# Fitting a Minibinder to a Dihydroneopterin Aldolase Domain

An arginine sits near the start of a β-strand, offering a partner both a charged side chain and a backbone to pair with. It belongs to our target, a dihydroneopterin aldolase/epimerase domain-containing protein from Betaproteobacteria.

Target sequence: MIQNDCCGASTERLKMRTESYTGIELHALIGVFEWEREALRPLIFDIHLTAPVSLQLSRRKIAVQLTEWLKPCRYHLLEALAEYLAQCMLREWPCSRVVIGIEKPGALGDLARVGVQIARSV

Starting minibinder, 84 residues: SNEITFSLKMKDENGNELELRVGFPEDPEGLTKAQKEKRKKIKKKLRKIKKEVEEEEKALKEGILSKKLVKKAKKALKEILENN

Predicted structure:
């Protein structure tokens, strides 16, 4: 009696894990006011990706890719920008879930720091 | 000195997640009386919304908010971001 064990050898290498890349400061066109439309503003990104362990990203690679995705952006609202970037990440990377936080420093001056976070899955 | 952070997590009818985050640095030197009053009003509005969200989540067990409450919370975020 011979049984062939022809499967299982590499399936465990497709395990999913969550990686976090926080404090990424980039500039984008964001906001509804005239002065916000005239120049790029700083935004702080926190990115959490659930993806196969074989996916090898870095804070630098993510910052470069976000920079490219931000170039055409002219959104007024932070949550709309966050939604667009979440969909870009889900399309570009083999992740099952993305969590993106965006902080808009200086939106309330010294009174408060304001941001949003969304999560999206395939 | 500790920064006080407000966090309000929401899910709409489709399970789409949104979290509003507002950080309040502890009493930094240089805020005017008018700025301190505005900061108090913002905190009060956020606490009211958070209480409403928590009551709805408790009632719904799954934490899925009504469309009306999600819209109200998003409007508050918009107003905070637009009235700097």
């Amino acid at each position: 009696m011979i049984q062939n064990d022809c499967c299982g050898a590499s399936t465990e290498r497709l395990k999913m894990r969550t990686e976090s890349y926080t404090g990424i400061e980039l500039h984008a066109l964001i906001g509804v006011f005239e002065w916000e439309r005239e120049a790029l503003r700083p935004l702080i990104f926190d990115i959490h990706l659930t993806a196969p362990v074989s996916l090898q990203l870095s804070r630098r690679k993510i910052a470069v890719q976000l920079t490219e995705w931000l170039k055409p952006c002219r959104y007024h609202l932070l949550e709309a920008l966050a939604e667009y970037l979440a969909q870009c990440m889900l399309r570009e990377w083999p992740c099952s879930r993305v969590v993106i936080g965006i902080e808009k420093p200086g939106a309330l001056g010294d009174l408060a720091r304001v941001g949003v976070q969304i999560a999206r899955s395939v | 000195s500790n920064e006080i952070t407000f966090s309000l997590k929401m899910k709409d009818e489709n399970g789409n997640e949104l979290e509003l985050r507002v950080g309040f640095p502890e009493d930094p030197e240089g805020l005017t009386k008018a700025q301190k009053e505005k900061r108090k009003k913002i905190k009060k509005k956020l606490r009211k919304i958070k209480k409403e969200v928590e009551e709805e989540e408790k009632a719904l067990k799954e934490g899925i908010l009504s469309k009306k409450l999600v819209k109200k919370a998003k409007k508050a975020l918009k107003e905070i971001l637009e009235n700097n």

That arginine is R113. The binder's second strand pairs with the target from there toward R120, its first helix meets target L111, and its second helix reaches target L108 and V114. However believable they look, the structures and binding effects here are computed, not measured. Each variant is built on and compared with the reference, the best design so far.

## The second helix and the paired strands

How does L77M, in the binder's second helix, affect the favourability of binding? It is predicted to go up, and M77 is kept. The leucine grazes target E79, V114 and V116, the methionine only V114. Binder L81 gains contact with target L108, while binder E3 stops resting against R113. Perhaps the flexible methionine lets the helix settle better.

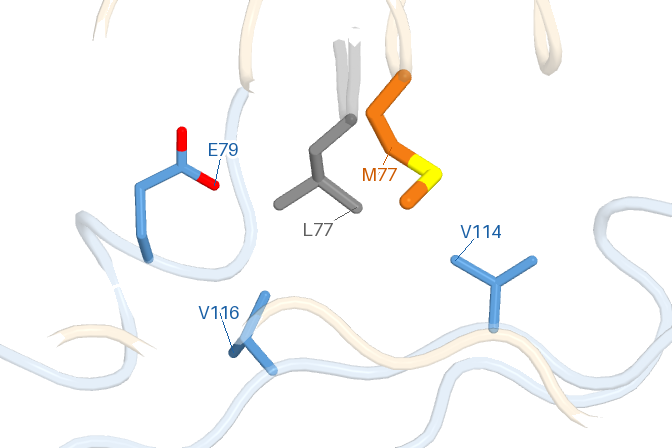
L77M near target E79, V114 and V116, with the old side chain gray, the new one orange and target residues blue. In every panel, a dashed line is a polar contact in that particular model; the text goes by what most predictions agree on, which may be fewer bonds.

Do L18A in the second strand and K74Y and M77Y in the second helix improve complementarity? No, predicted binding worsens greatly. The original residues lightly touch the target around E79 and V114 to I118, but the variant cannot be placed reliably. Two tyrosines might crowd the helix face, though we have no trustworthy contacts to check.

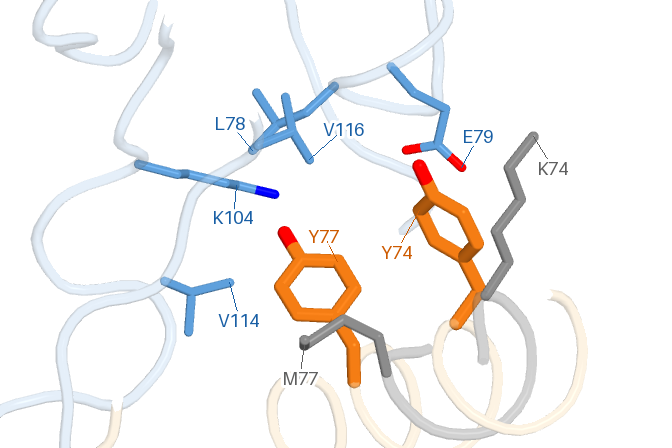
M77Y and K74Y laid onto the earlier design's pose, with target L78, E79, K104, V114 and V116.

Should we consider I4N, G23E and K38R together a downgrade? No, a predicted upgrade, and all three enter the reference. Binder E23 keeps the glycine's backbone hydrogen bond to target R113 and adds packing and a salt bridge. Loop position 4 still has no lasting target contact, and R38 meets target L111 as the lysine does. The charge pair is a plausible cause, though not isolated.

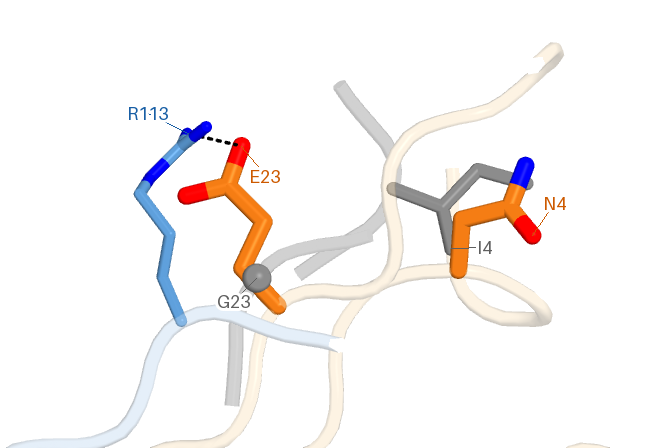
G23E and I4N, with target R113.

Do E17K and L20N in the strand, with I80M in the second helix, make a weaker binder? Yes, one predicted to be far weaker. Reversing the charge at 17 removes a salt bridge to target R97, although the hydrogen bond to R120 survives. Binder N20 loses a light touch on target V116, and M80 lets go of target L108. Any of these could contribute.

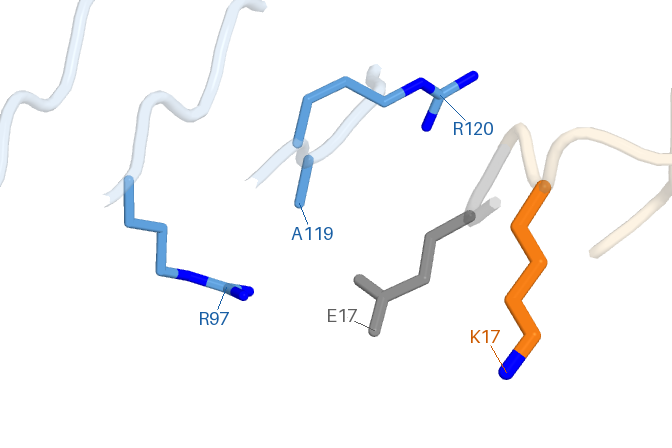
E17K beside target R97, A119 and R120.

What does L18P do to the favourability of binding? The model says it goes down. Proline rests against target E79 but gives up the leucine's faint contacts with V116 to I118. Next door, binder E17 loses its bonds to target R97 and R120. Proline has a constrained backbone and no amide hydrogen, so it probably distorts this end of the strand.

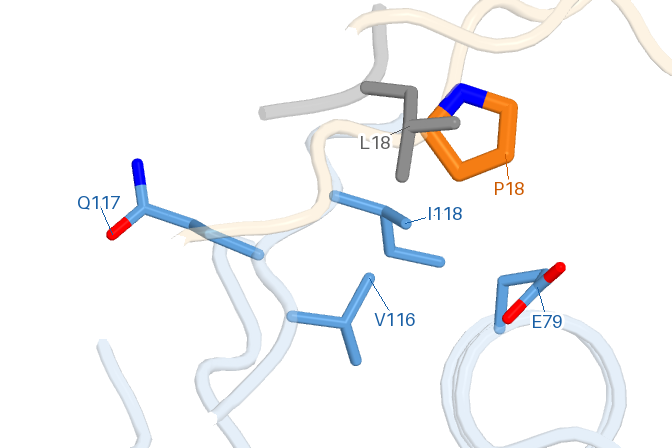
L18P with target E79, V116, Q117 and I118.

Do the strand replacements E17D, V22I and E23G improve the fit? No, modelled binding is much worse. Aspartate keeps the charge but seems too short to reach target R97, and glycine gives up the salt bridge to R113. Position 22 keeps its light contacts. Binder D12 gains a salt bridge to target R120, but also approaches the like-charged target E83.

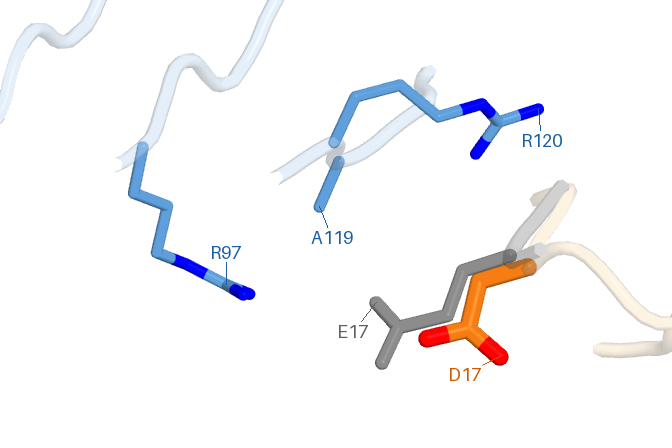
E17D beside target R97, A119 and R120.

Is the variant with L18Y, E23Q and I80A a step down from the reference? No, it is predicted to be a lateral move, and we keep the reference. Binder Y18 lies against target E79 and V116, while Q23 touches R113 without a salt bridge and A80 scarcely reaches L108. Binder E17 also loses its bridge to R97. The tyrosine's packing may offset these losses.

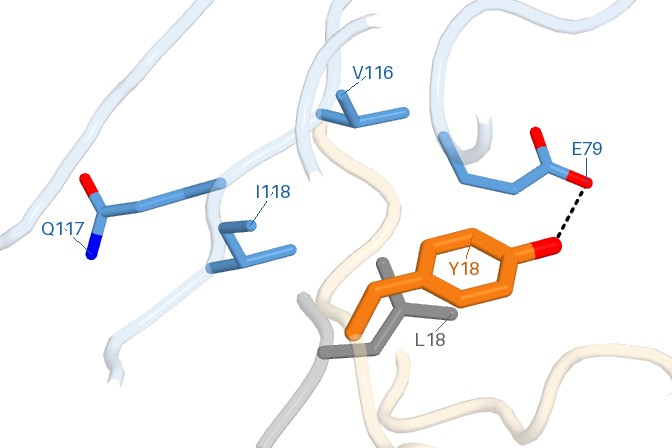
L18Y with target E79, V116, Q117 and I118.

Does L20K weaken the binder? Yes, greatly, in the prediction. The leucine only brushes target G115 and V116, whereas lysine forms a salt bridge with target E79. Elsewhere, however, binder E17 loses its bridge to R97, and packing against target L108 and V32 disappears. A charge at this nonpolar strand position may unsettle the surrounding fit.

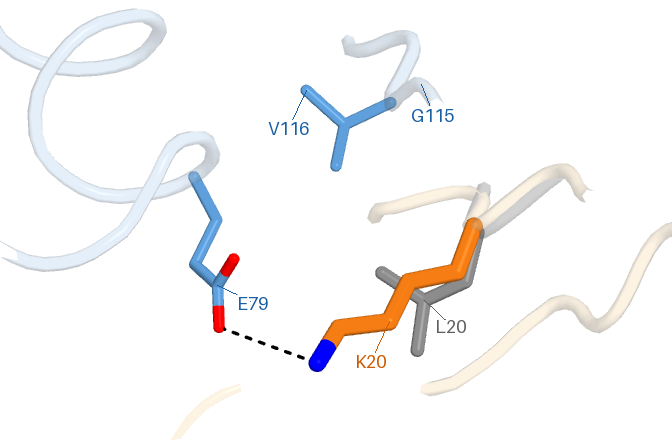
L20K with target E79, G115 and V116.

How does binding respond to E17K, E23Y and F24E along the strand? Its computed favourability falls sharply, and no dependable bound arrangement emerges. The variant removes the acids that pair with target R97 and R113, and puts a charge where phenylalanine covers target A112. We cannot tell which matters most.

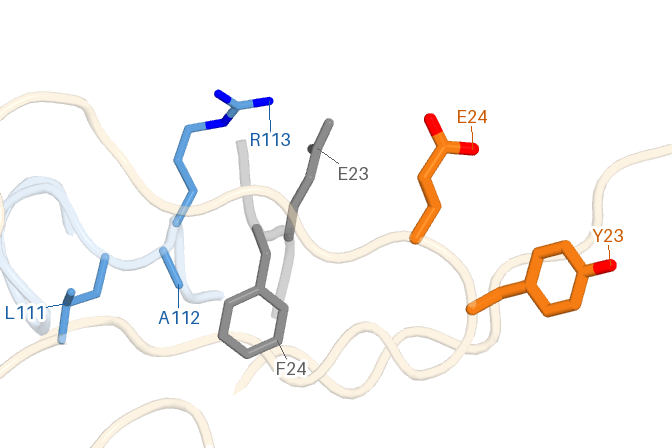
E23Y and F24E laid onto the earlier design's pose, with target L111, A112 and R113.

Do N16L and E19S make the strand more complementary? No, predicted binding worsens. Binder L16 still leans on target R120, and S19 keeps both backbone pairing and packing with target Q117. Only binder R21's packing against Q117 is lost, which is a thin explanation for the decline.

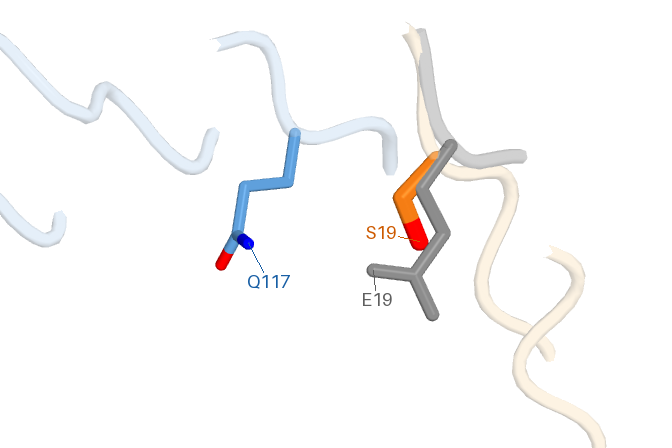
E19S beside target Q117.

## Around the target loop from A107 to L111

Should N84Q, at the binder's tail, count as a downgrade? No, the prediction is essentially level, and the reference stays. Neither amide holds a persistent target contact in this comparison, so the extra length apparently has nothing to act on.

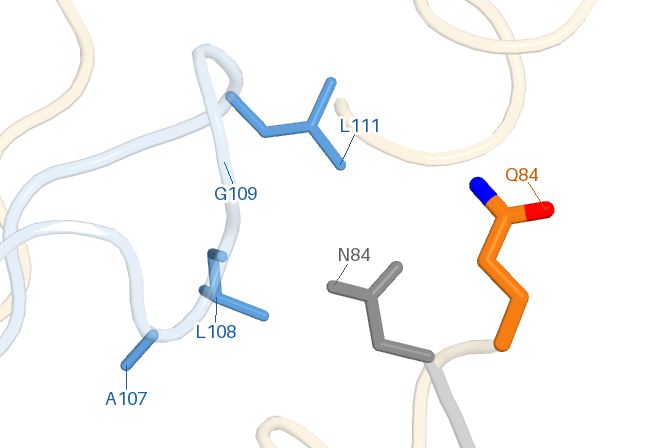
N84Q near target A107, L108, G109 and L111.

Does L81M, in the second helix, give a weaker binder? No, modelled binding is about the same, and L81 remains. Both side chains meet target V114, while methionine exchanges contact with L108 for A107. This looks like an even trade of nonpolar contacts.

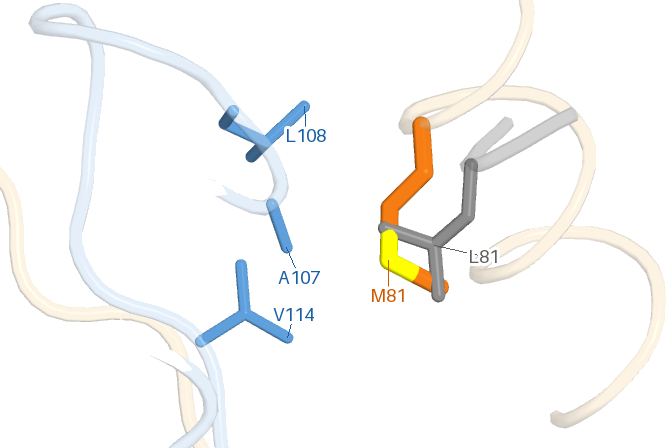
L81M with target A107, L108 and V114.

How do N16L, L18T and P25N affect the favourability of binding? It is expected to rise, and all three are carried forward. Binder L16 stays against target R120, and T18 skims the target strand. In the following binder loop, proline's packing against target L111 gives way to hydrogen bonds from N25 to the backbones of D110 and L111. Unlike proline, asparagine can donate hydrogen bonds, so it may extend the pairing, though its contribution is not isolated.

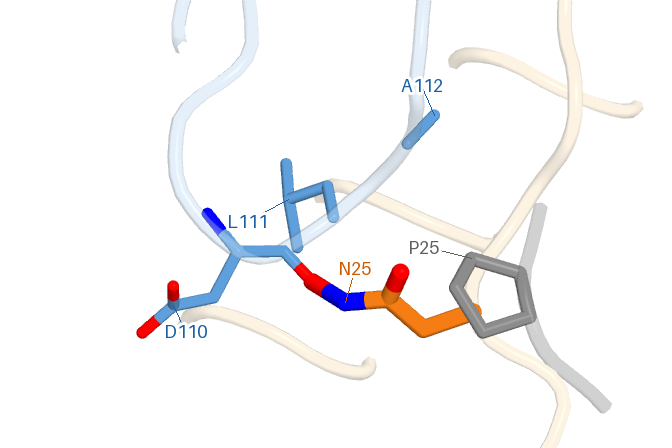
P25N beside target D110, L111 and A112.

Do E23A, I42M and I80L improve complementarity? No, computed binding worsens. Binder A23 retains backbone pairing with target R113 but cannot form the salt bridge. M42, in the first helix, still meets target L108, while binder L80 now only grazes it. Either the lost charge pair or the looser packing could be responsible.

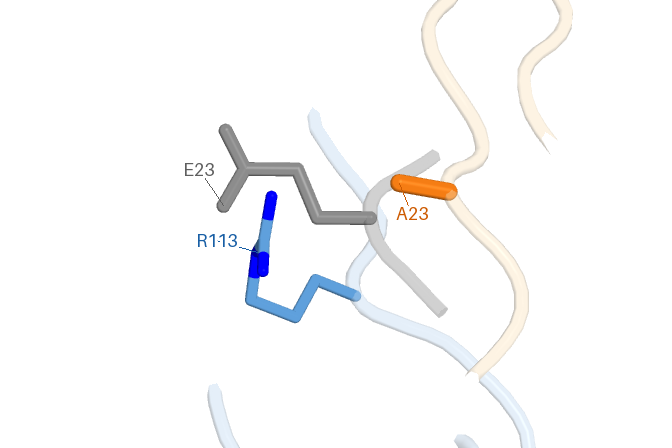
E23A beside target R113.

Is K78R with N84Q a downgrade? No, the model favours it, making it the new reference. In the second helix, R78 reaches target L77, where lysine has no stable contact. Binder Q84 stays against target L108 but loses the hydrogen bond that N84 now makes to A107, and binder E23 loses its salt bridge. Since N84Q alone is neutral on an earlier reference, arginine is the likelier contributor.

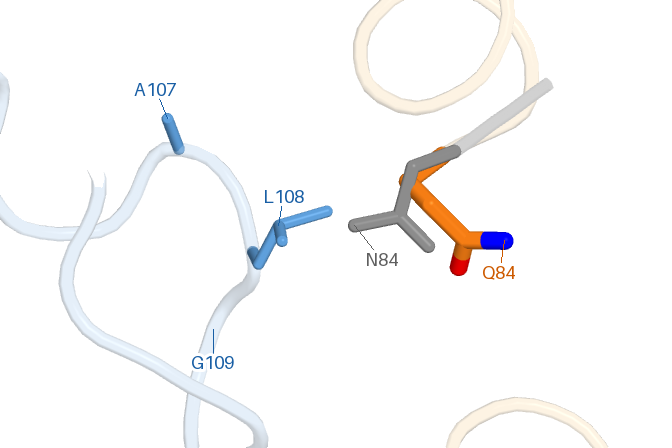
N84Q near target A107, L108 and G109.

## Along the binder's helices

Does A73F, in the second helix, weaken binding? No, it is predicted to strengthen it, and F73 is kept. Neither residue steadily touches the target. Yet binder E19 gains a hydrogen bond to target Q117, and binder V22 and M77 settle against V114 and E79 respectively. The ring may work indirectly, by adjusting the binder's own packing.

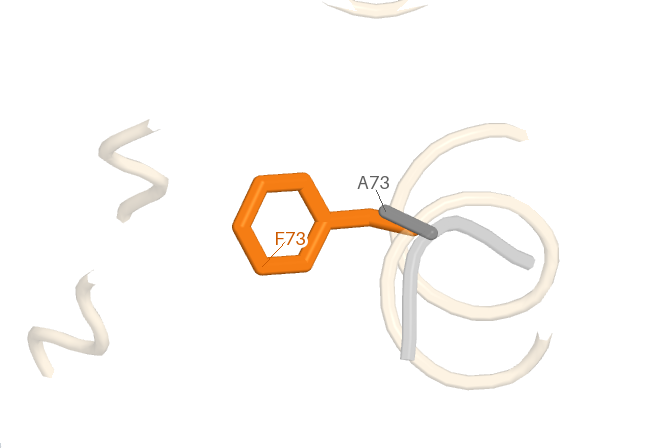
A73F, with no target residue close enough to be drawn.

What happens to the favourability of binding with Q35K, in the first helix? It is essentially unaffected in the model, so Q35 stays. Glutamine only brushes target L111, while lysine lies against it and forms a salt bridge with D110. Perhaps the cost of stripping water from the charges cancels their attraction.

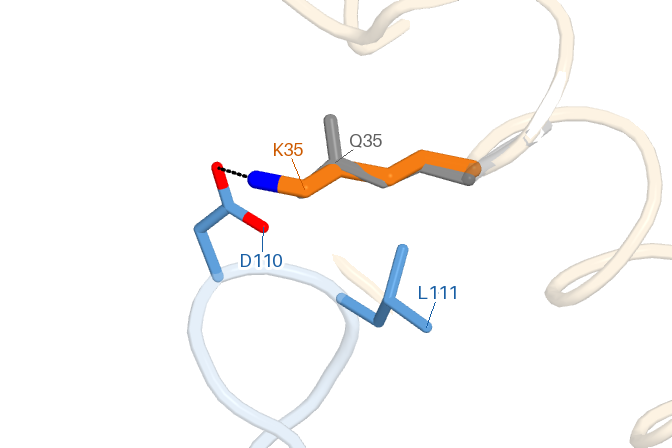
Q35K with target D110 and L111.

Do L60S, in a binder loop, and R78N, in the second helix, improve the fit? Yes, predicted binding improves, and both are kept. Position 60 has no lasting target contact either way. Binder N78 still meets target L77, and replaces the arginine's salt bridge to E79 in this reference with a hydrogen bond. Binder K74 now bridges to E79, and binder N83 bonds to target A107's backbone, although I80 loses target L108 and L81 its bond to K104. The smaller residue may make room for K74, but S60 could also contribute.

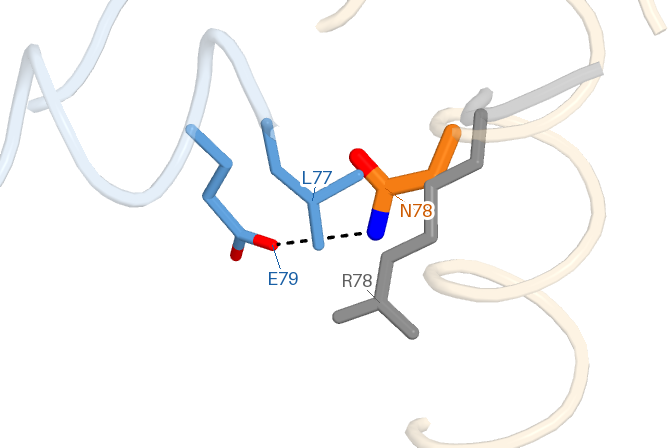
R78N with target L77 and E79.

## The whole interface

This last variant is the best overall, with a confidently modelled interface and predicted binding far better than at the start.

Final sequence: SNENTFSLKMKDENGLETELRVEFNEDPEGLTKAQKERRKKIKKKLRKIKKEVEEEEKASKEGILSKKLVKKFKKAMNEILENQ

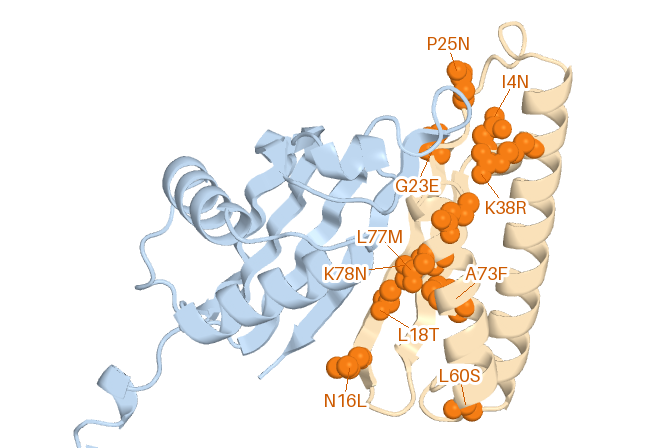
The final complex, with the target pale blue, the binder pale orange and side chains that differ from the start as orange spheres.

What, then, does this target want? The predictions favour a paired strand, with binder positions 17, 19, 21 and 23 bonding to the backbones of target A119, Q117, G115 and R113, and N25 continuing the pattern to L111. Glutamate at binder 17 suits target R97. Glutamate at 23 suits R113, although that salt bridge is absent from the best design.

Around the strand, they favour nonpolar contact: binder F24 on target A112, L31 and the stems of Q35 and R38 on target L111, I42 on target L108, and leucine or methionine at 81 on target V114. In the second helix, the preferred arrangement gathers K74, M77 and N78 around target E79, with a bulky F73 that makes no steady target contact.

The predictions argue against proline at binder 18 and lysine at 20. Less directly, since these come in combinations, they discourage shortening or reversing the acid at 17 and placing tyrosines at 74 and 77. A new salt bridge alone does not assure better predicted binding, so always check what happens to the rest of the interface.